# Reading a Helical Interface: A Minibinder on the TipAS Domain

The target is a TipAS antibiotic-recognition domain-containing protein from Mycolicibacterium, and the sequence shown may be one domain of it.

Target sequence: MLESSDANPGVPTVNASEAITLYLEHYPGRNDAEFLARYGADHTPAAEQLVRELLAEAMTVQPDWTRMSLNDAGDHVQSVMHERHPELSAEALASIGNYYTYLMR

Starting design, the first template: GEEEEDEEDELIAERRSLRQQIMQAIIEIMERNGDAFDALGIKEAFAEILEDASVETLERILEIFKAAAQQQ

Here is the predicted structure of the unmutated complex.
């Protein structure tokens, strides 16, 4: 029995918070198999692109290294990304912070 | 003493600033060359390699990647 739904058929919406968290779940290890399982072959490219764009943006955030520890810089990046993207969950922001601090250690 | 601690903190900050500049240059190159570059794990490999690199080595690497990032 098909369940019917209202007028917005068929366009999957990639949730950025879910995609980031899943993409980075074992970072710096990859999570390709689980990511593909979640989004399928049809939607994985768009979900990966969304994650990569947000992660690249996070890497442009410039901490004041003369005043910040690595952990301070990770917190700063999370705050800047939250301001720019208020829809990101605390879990996704923490994943972004871990990604940043791994690459900047 | 106190001056030695300040010099160590400044060295750490200098190394981190250089590493971030290198990472930014790598990311710019990757963005120009498409998404397949990210799957190779180049950023992660360089993050590990750069962790113990001297300031002199970081400066040399930065010059290389800045030149490559400006290539077009």
């Amino acid at each position: 029995m098909l369940e019917s739904s209202d007028a917005n058929p068929g366009v999957p919406t990639v949730n950025a918070s879910e995609a980031i968290t899943l993409y980075l779940e074992h970072y710096p290890g990859r999570n390709d198999a689980e990511f593909l399982a979640r989004y399928g072959a049809d939607h994985t490219p768009a979900a990966e692109q969304l994650v990569r764009e947000l992660l690249a943006e996070a890497m442009t955030v410039q901490p004041d290294w003369t005043r910040m520890s690595l952990n301070d810089a990770g917190d700063h990046v999370q705050s800047v990304m939250h301001e720019r993207h208020p829809e990101l969950s605390a879990e996704a922001l923490a994943s972004i912070g871990n990604y940043y601090t791994y690459l900047m250690r | 003493g106190e001056e030695e601690e300040d010099e160590e903190d400044e060295l750490i900050a200098e190394r981190r600033s250089l590493r971030q500049q290198i990472m930014q240059a790598i990311i710019e190159i990757m963005e120009r060359n498409g998404d397949a570059f990210d799957a190779l794990g180049i950023k992660e490999a360089f993050a590990e390699i750069l962790e113990d690199a001297s300031v002199e080595t970081l400066e040399r690497i930065l010059e290389i990647f800045k030149a490559a990032a400006q290539q077009q």

Structures and binding outcomes alike are computed from modelled complexes of target and binder, not measured, so whether any of these designs really binds is unknown.

## The tryptophan contact and the tyrosine side

I'm planning to introduce alanine 13 to isoleucine. What happens to binding?

Result: Predicted binding decreases, by a large margin, and the template stays as it was. Residue 13 is on the binder's first helix, where the small Ala13 rests against the target's Trp65 and Thr66. With Ile13, the model no longer settles on a placement it can trust, so there are no new contacts to read. A likely reason is size: isoleucine is bulkier than alanine and may not fit in the same space.

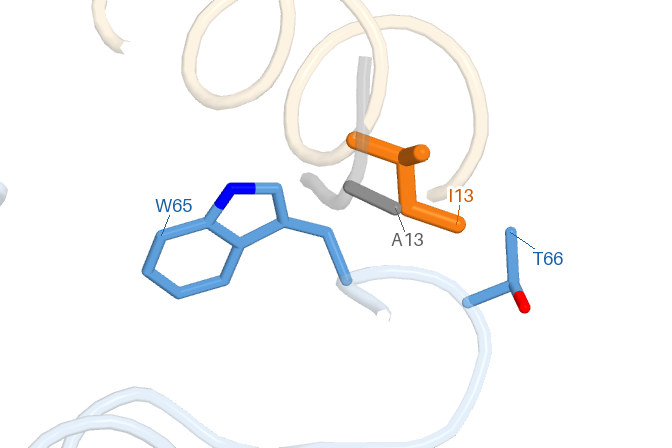
Close-up of alanine 13 to isoleucine, with the old side chain in gray, the new one in orange and the target's Trp65 and Thr66 in blue. Only one of the repeated predictions is pictured each time, with dashes for its possible hydrogen bonds; the text goes by what most predictions agree on, which may be fewer bonds.

Is the aspartate 38 to methionine variant a stronger or weaker binder than the template?

Result: Weaker, by prediction, and plainly so; the template is kept. Asp38 lies on the binder's second helix, where it hydrogen-bonds to the target's Tyr23 and touches the target's Arg52. Met38 still touches Arg52, but the bond to Tyr23 is gone. Elsewhere, the binder's Arg16 gains a hydrogen bond to the backbone of the target's Met104, which evidently does not make up the difference. Methionine has no charge to offer an arginine, and that probably costs something here.

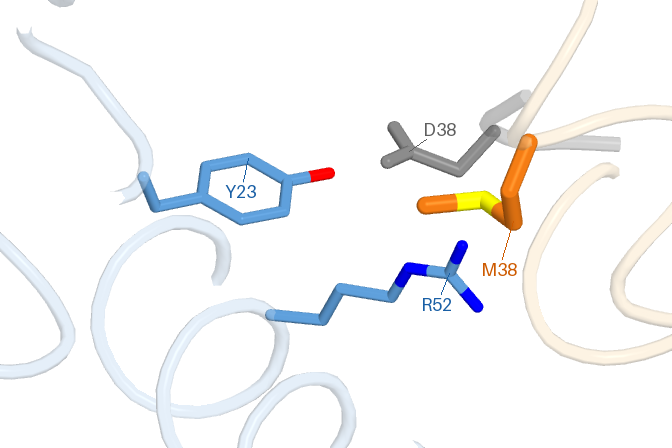
Close-up of aspartate 38 to methionine, with the target's Tyr23 and Arg52.

Suppose glutamate 44 to tyrosine were present. Would this binder become a poorer binder of the target?

Result: Yes, a much poorer one is predicted, so the template does not change. Glu44, also on helix 2, hydrogen-bonds to the target's Tyr27 and lies against Tyr27 and Tyr102. With Tyr44 the model finds no dependable way to dock the binder. The mutation swaps a negative charge for a large, neutral ring, and losing that charge is a plausible part of the problem.

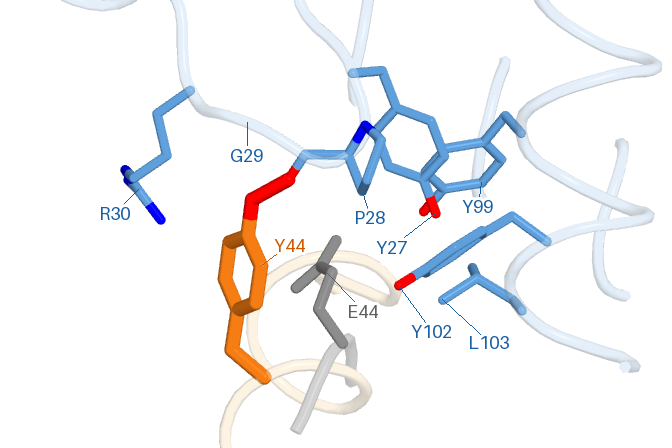
Close-up of glutamate 44 to tyrosine, with the target's Tyr27, Pro28, Gly29, Arg30, Tyr99, Tyr102 and Leu103.

## The target's C-terminal end and the middle of helix 2

How does the arginine 19 to glutamate substitution alter the interaction between the binder and the target?

Result: The interaction is predicted to be greatly diminished, and the template carries on unchanged. Arg19, on helix 1, reaches the end of the target chain. Its side chain hydrogen-bonds to the backbone of Met104 and Arg105 and lies against both residues. Glu19 leaves the model without a credible pose. Glutamate is shorter and carries the opposite charge, so it probably cannot take over arginine's bonds to that backbone, even though a negative charge near the target's Arg105 might sound attractive.

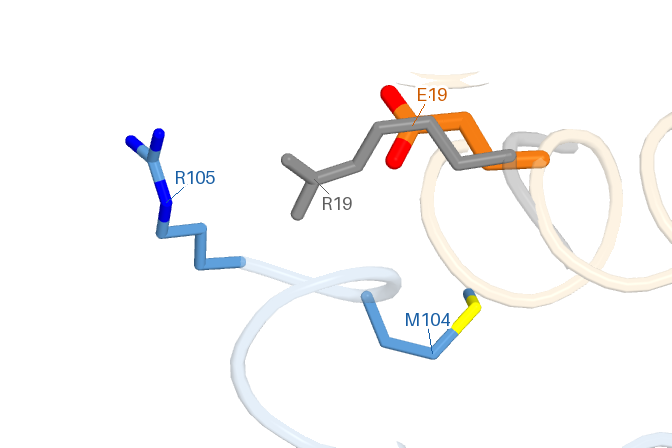
Close-up of arginine 19 to glutamate, with the target's Met104 and Arg105.

Is binding to the target diminished in the alanine 39 to tyrosine variant?

Result: Yes, it is predicted to be diminished, and severely; the template stands. Ala39 is on helix 2 and makes only a glancing contact with the target's Arg30, so it might look like a free position to fill. Yet with Tyr39 the predicted placement becomes unreliable. The likeliest explanation is bulk: a small residue lets the helix lie close to the target, and a large ring may hold it away.

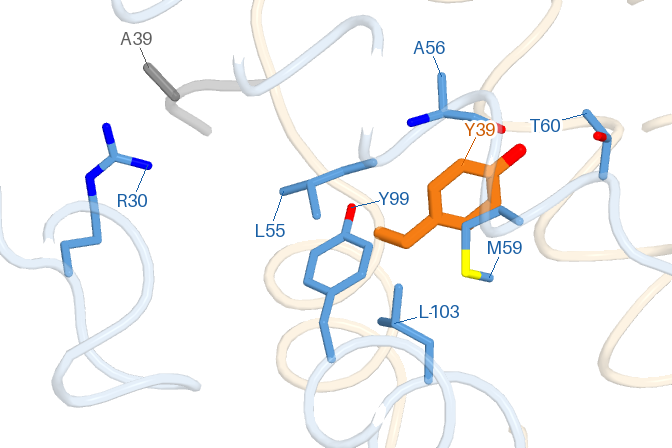
Close-up of alanine 39 to tyrosine, the variant laid onto the earlier design's pose, with the target's Arg30, Leu55, Ala56, Met59, Thr60, Tyr99 and Leu103.

## Helix 1 beside the target's loop

If glutamine 24 to leucine were made, would binding to the target suffer?

Result: No, it is predicted to hold about steady. That is no gain, so the template keeps Gln24. On helix 1, the Gln24 side chain hydrogen-bonds to the backbone of the target's Met59. Leu24 gives up that bond and instead lies against Met59 and Thr60, while the binder's Gln20 picks up contact with the target's Gln62. The nonpolar contact may roughly pay for the lost hydrogen bond.

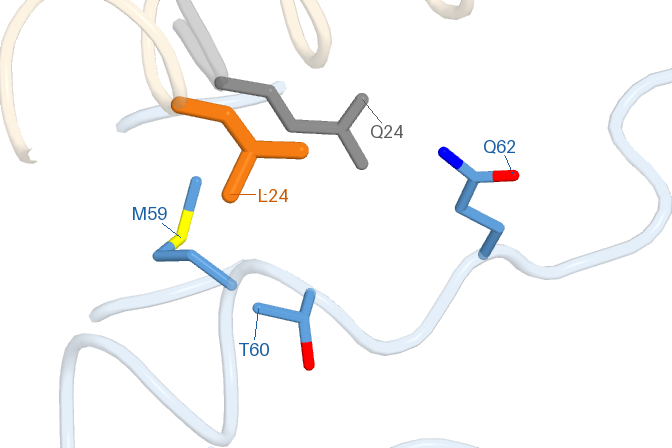
Close-up of glutamine 24 to leucine, with the target's Met59, Thr60 and Gln62.

Now I'm planning to introduce glutamine 24 to leucine together with glutamate 48 to tyrosine. What happens to binding?

Result: Binding decreases in the prediction, and the template is retained. Leu24 touches the target's Thr60. On helix 2, Glu48 has only a slight contact with the target's Arg105, and Tyr48 has no lasting contact at all. Nearby, the binder's Lys43 leaves Tyr99 and its Glu51 no longer lies against Arg105, although Arg16 gains a bond to the Met104 backbone, Gln20 reaches Gln62 and Leu40 reaches Tyr23. Since leucine 24 alone is about neutral, suspicion falls on tyrosine 48, perhaps because it removes a negative charge near Arg105. The pair could also behave differently from its parts.

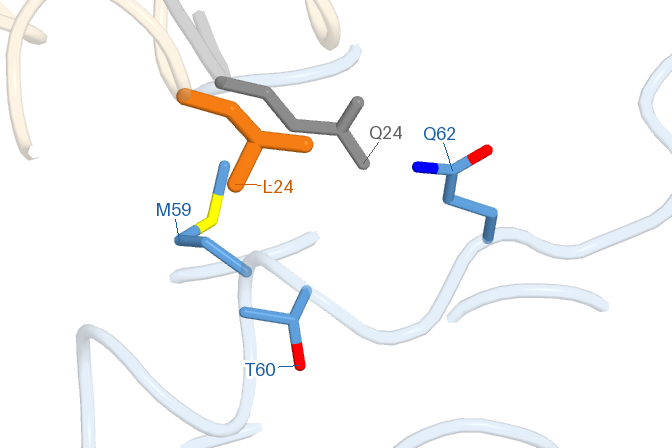
Close-up of glutamine 24 to leucine in the design that also carries glutamate 48 to tyrosine, with the target's Met59, Thr60 and Gln62.

Is the glutamine 20 to proline variant a stronger or weaker binder than the template?

Result: Weaker, and by a wide margin in the prediction; Gln20 remains in the template. This helix 1 side chain is busy: it hydrogen-bonds to the target's Trp65, Tyr100 and the backbone of Val61, and it lies against Tyr100 and Met104. Pro20 yields no pose worth trusting. Proline disrupts helices, so the mutation probably harms the shape of helix 1 as well as removing a useful polar side chain.

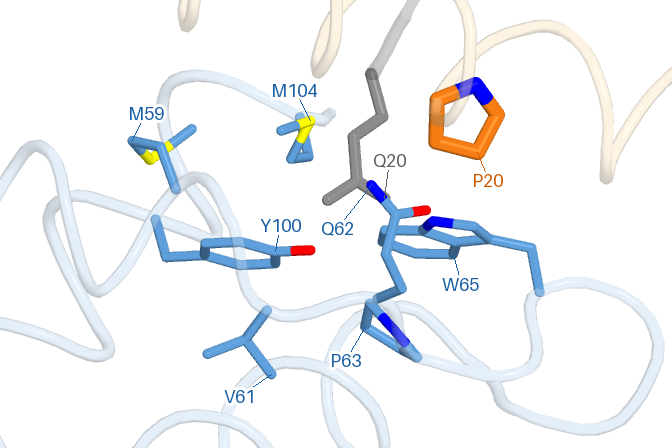
Close-up of glutamine 20 to proline, with the target's Met59, Val61, Gln62, Pro63, Trp65, Tyr100 and Met104.

## The acidic side chains and the target's tyrosines

Suppose aspartate 35 to leucine and glutamate 44 to methionine were present together. Would this binder become a poorer binder of the target?

Result: Yes, a poorer one is predicted, and the template is not replaced. Asp35, in the loop before helix 2, forms a salt bridge with the target's Arg52; Leu35 keeps no stable contact. Glu44 loses its hydrogen bond to Tyr27, and Met44 lies against the target's Pro28 instead. The binder's Asp38 also lets go of Tyr23, while Gln24 gains contact with Thr60 and Leu40 with Tyr27. Two negative charges disappear at once, which probably hurts, but this design cannot say which one matters more.

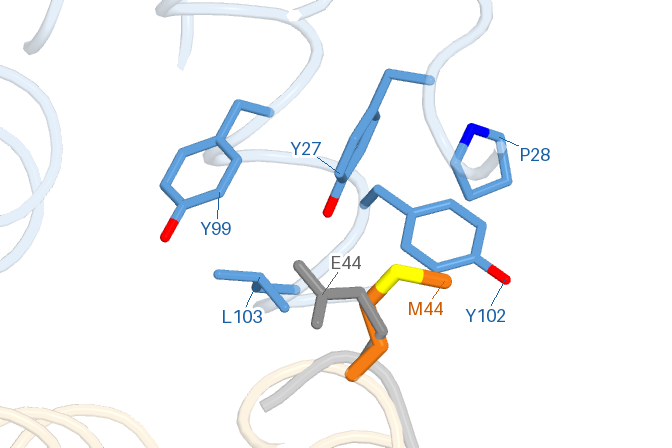
Close-up of glutamate 44 to methionine in the design that also carries aspartate 35 to leucine, with the target's Tyr27, Pro28, Tyr99, Tyr102 and Leu103.

How does the glutamate 44 to glutamine substitution, on its own, alter the interaction between the binder and the target?

Result: The interaction is predicted to be diminished, so Glu44 stays in the template. Glutamine is nearly the same size as glutamate but neutral. Gln44 still touches Tyr27, and its side chain finds a new hydrogen bond to the backbone of Pro28, yet the bond to Tyr27 is lost. Around it, Asp38 loses Tyr23, Lys43 trades its packing on Tyr99 for a hydrogen bond, and Gln24 touches Thr60. With size almost unchanged, the missing negative charge is the natural suspect.

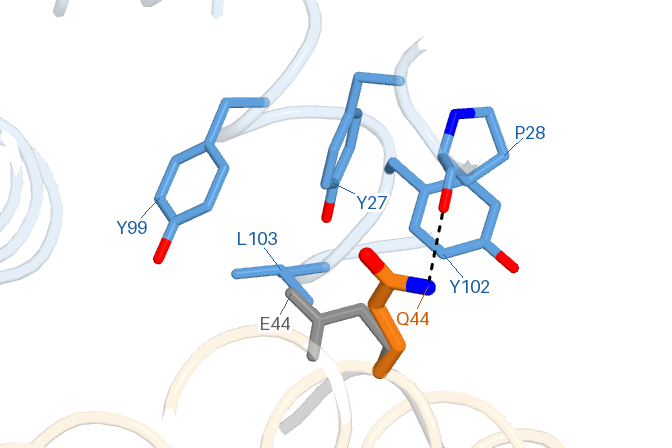
Close-up of glutamate 44 to glutamine, with the target's Tyr27, Pro28, Tyr99, Tyr102 and Leu103.

Is binding to the target diminished in the lysine 43 to isoleucine variant?

Result: No; it is predicted to be greatly enhanced, and this design becomes the new template. Lys43, on helix 2, lies against the target's Tyr99 and Leu103, whereas Ile43 only grazes Leu103. Elsewhere, Arg16 gains a hydrogen bond to the Met104 backbone, Gln20 touches Gln62 and Phe37 touches Gln49. Against that, Gln20 loses its bond to Trp65 and its contact with Met104, and Met23 leaves Met59. Taking a charge away from a greasy, aromatic neighborhood may help, but the contacts do not account for so large a gain.

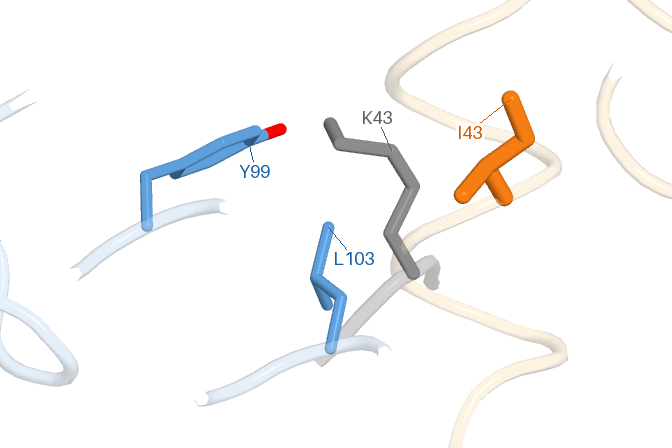
Close-up of lysine 43 to isoleucine, with the target's Tyr99 and Leu103.

## The start of helix 2 and the core of helix 1

If phenylalanine 37 to tyrosine and glycine 41 to arginine were made in this new template, would binding to the target suffer?

Result: No, it is predicted to hold about steady, and the template is left alone. Phe37, near the start of helix 2, lies against the target's Gln49, Arg52 and Glu53; Tyr37 only brushes Arg52. Gly41 has a faint contact with Arg52, and Arg41 ends up near the target's Arg30, a pairing of like charges. Both changes look unhelpful on paper, so the contacts do not explain why the prediction barely moves.

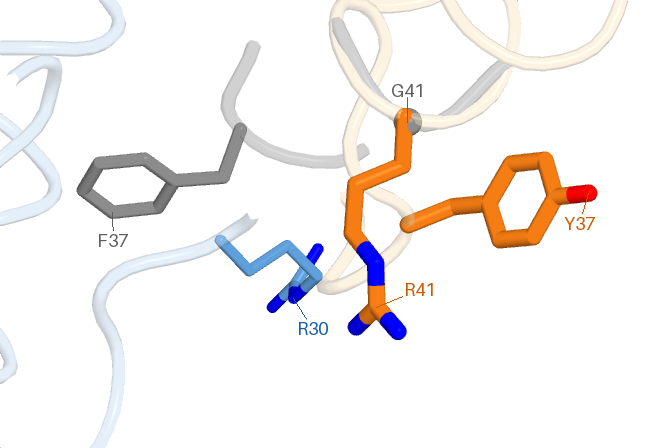
Close-up of phenylalanine 37 to tyrosine and glycine 41 to arginine, the old binder laid onto the new pose, with the target's Arg30.

I'm planning to introduce methionine 23 to arginine. What happens to binding?

Result: Predicted binding decreases sharply, and the template keeps Met23. This residue is on helix 1, against the target's Met104. Arg23 touches Met104 and Met59 too, so the count of neighbors does not reveal the trouble. Their character may: a positive charge is poorly suited to company this nonpolar.

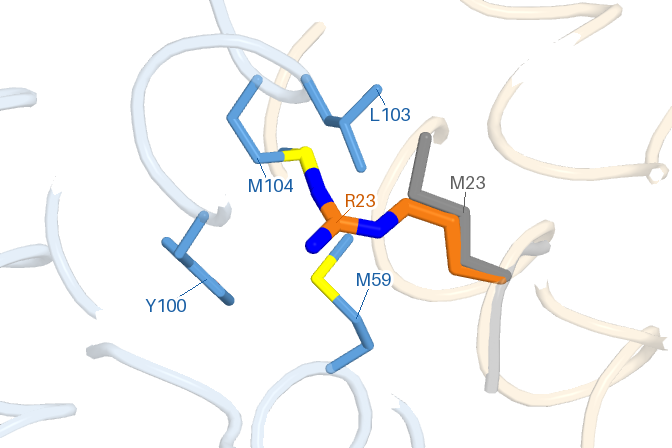
Close-up of methionine 23 to arginine, with the target's Met59, Tyr100, Leu103 and Met104.

Is the variant with phenylalanine 37 to tyrosine and glutamate 51 to aspartate a stronger or weaker binder than the template?

Result: Weaker, according to the prediction, and neither mutation is carried forward. Tyr37 stays on Gln49 and Arg52, and its backbone hydrogen-bonds to Arg52. On helix 2, Asp51 preserves the salt bridge that Glu51 makes with the target's Arg105. The visible loss is at Arg19, which drops its bond to the Met104 backbone and sits near Arg105, like charge facing like, while Gln20 gains contact with Met104. That loss may explain the decline, but it cannot be pinned on either mutation.

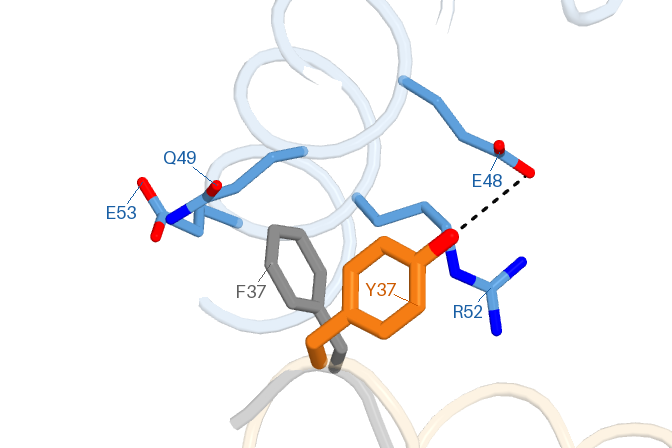
Close-up of phenylalanine 37 to tyrosine in the design that also carries glutamate 51 to aspartate, with the target's Glu48, Gln49, Arg52 and Glu53.

Suppose phenylalanine 37 to aspartate were present. Would this binder become a poorer binder of the target?

Result: Yes, a far poorer one is predicted; Phe37 stays in the template. Asp37 keeps none of the contacts with Gln49, Arg52 and Glu53, and the whole binder docks differently. Aspartate is small and charged, so it probably cannot do the job of a large aromatic ring, even with Arg52 nearby.

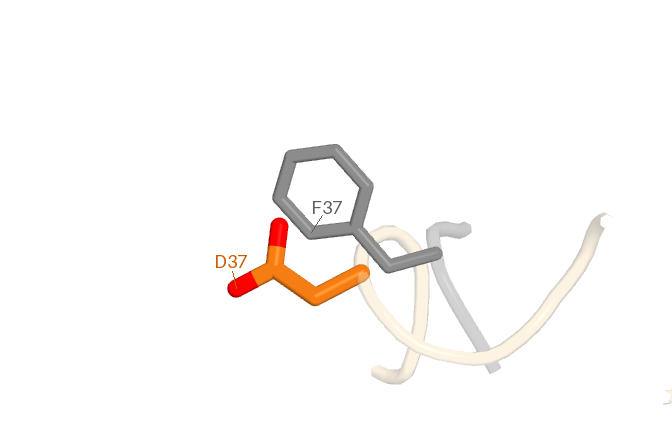
Close-up of phenylalanine 37 to aspartate, the old binder laid onto the new pose, with no target residue close enough to be drawn.

How do phenylalanine 37 to glutamine and leucine 40 to glutamate, made together, alter the interaction between the binder and the target?

Result: The interaction is predicted to be strongly diminished, and the template is unchanged. Leu40, on helix 2, lies among the target's Arg52, Leu55, Ala56 and Tyr99. Neither Gln37 nor Glu40 holds a stable contact, and the binder again takes up a different pose. Replacing two nonpolar side chains with polar ones likely weakens the grip of helix 2, though the share of each is unknown.

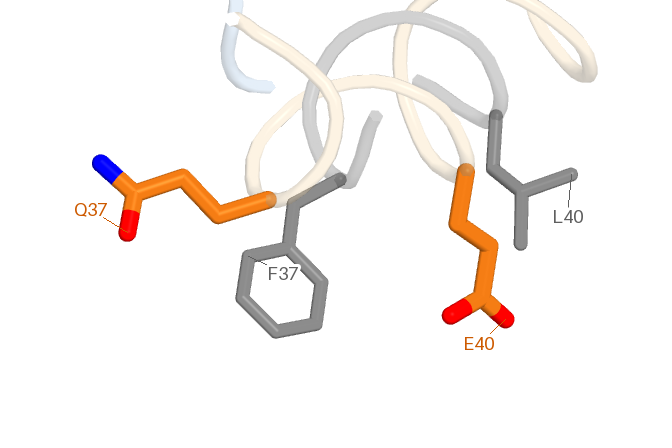
Close-up of leucine 40 to glutamate and phenylalanine 37 to glutamine, the old binder laid onto the new pose, with no target residue close enough to be drawn.

## The polar row of helix 1 and the end of helix 2

Is binding to the target diminished in the variant with arginine 16 to glutamine and glutamine 20 to glutamate?

Result: Yes, diminished, in the prediction, and the template holds. Arg16 lies against the target's Trp65 and Leu70 and bonds to the Met104 backbone. Gln20 bonds to Tyr100 and to the backbone of Met59 and Val61, and touches Gln62. Gln16 and Glu20 keep none of this, and the pose shifts. The pair removes one positive charge and adds a negative one, which may suit this surface badly, but the two effects cannot be separated.

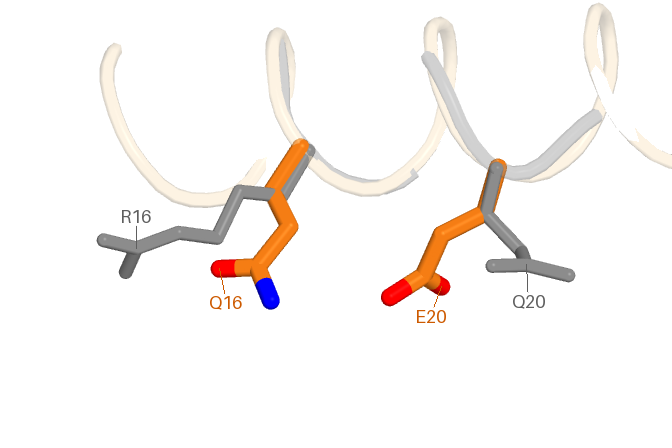
Close-up of glutamine 20 to glutamate and arginine 16 to glutamine, the old binder laid onto the new pose, with no target residue close enough to be drawn.

If glutamine 20 to serine and glutamate 51 to arginine were made, would binding to the target suffer?

Result: No, binding is predicted to improve, and this design becomes the template. Ser20 gives up the bonds of Gln20 but makes its own: its side chain bonds to Gln62 and Trp65, and its backbone also bonds to Gln62. Arg51 loses the salt bridge and sits against the target's Arg105, like charge beside like. Gln24 gains Gln62 and Ile43 gains Met59, while Met23 leaves Met104. The small, polar serine may suit the loop well; nothing in the contacts shows why arginine 51 would help, and the pair is not tested apart.

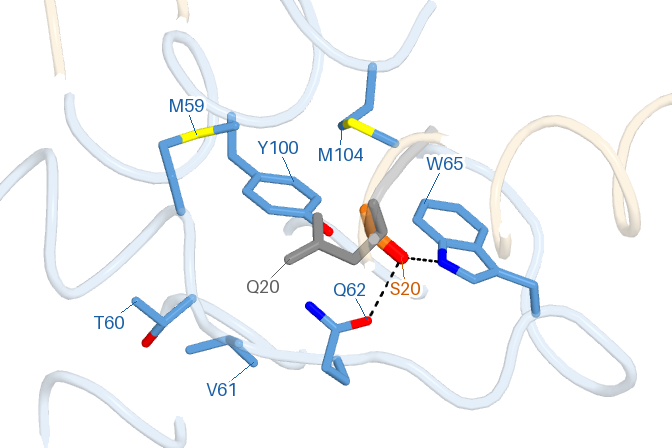
Close-up of glutamine 20 to serine in the design that also carries glutamate 51 to arginine, with the target's Met59, Thr60, Val61, Gln62, Trp65, Tyr100 and Met104.

## The finished complex

The last template is the overall best, with a predicted affinity far better than the start. It carries three mutations: glutamine 20 to serine, lysine 43 to isoleucine and glutamate 51 to arginine.

Final design: GEEEEDEEDELIAERRSLRSQIMQAIIEIMERNGDAFDALGIIEAFAEILRDASVETLERILEIFKAAAQQQ

In its confidently predicted interface, Glu44 forms a salt bridge with the target's Arg52 and a hydrogen bond to Tyr99, and Glu48 forms a salt bridge with Arg105.

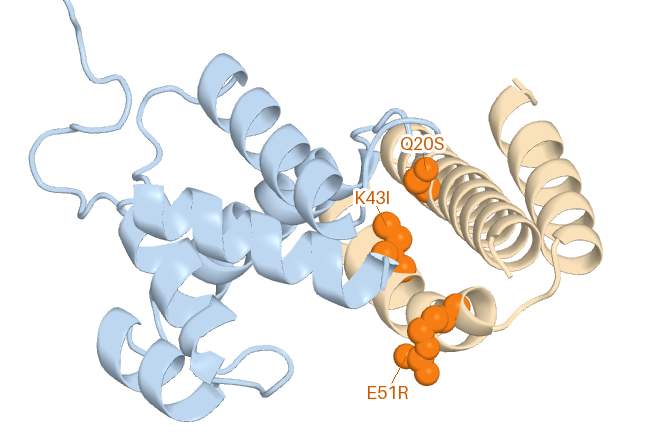
The whole final complex, with the target in pale blue, the binder in pale orange and the side chains that differ from the start as orange spheres.

## What this target wants from a binder

The predictions favor two helices with distinct jobs. On helix 1, they favor a small residue at 13, beside Trp65, and arginine at 19, to hold the backbone at the target's C-terminal end. Arginine 16 appears useful there too, though it is tested only alongside a change at 20. Position 20 seems to want a neutral, polar side chain: glutamine serves, and serine appears in the best design, with its own share unproven. Position 23 favors nonpolar methionine over a charge, while 24 accepts glutamine or leucine about equally.

On helix 2, the predictions favor an aromatic residue at 37, where tyrosine is tolerated in one pairing but not in another, and probably leucine at 40. Position 39 should stay small. Isoleucine at 43 is the clearest single gain. Acidic residues are favored at 38 and 44, near Arg52 and the tyrosines, and probably at 35 and 48. Position 51 remains open, since arginine there comes only with serine 20.

What the predictions warn against is proline within helix 1, bulk at 13 or 39, charge in the nonpolar contacts at 23 and 37, and the loss of negative charge at 44. They also carry a caution about reading contacts alone: arginine 23 keeps its neighbors and fares badly, while isoleucine 43 touches less and fares far better.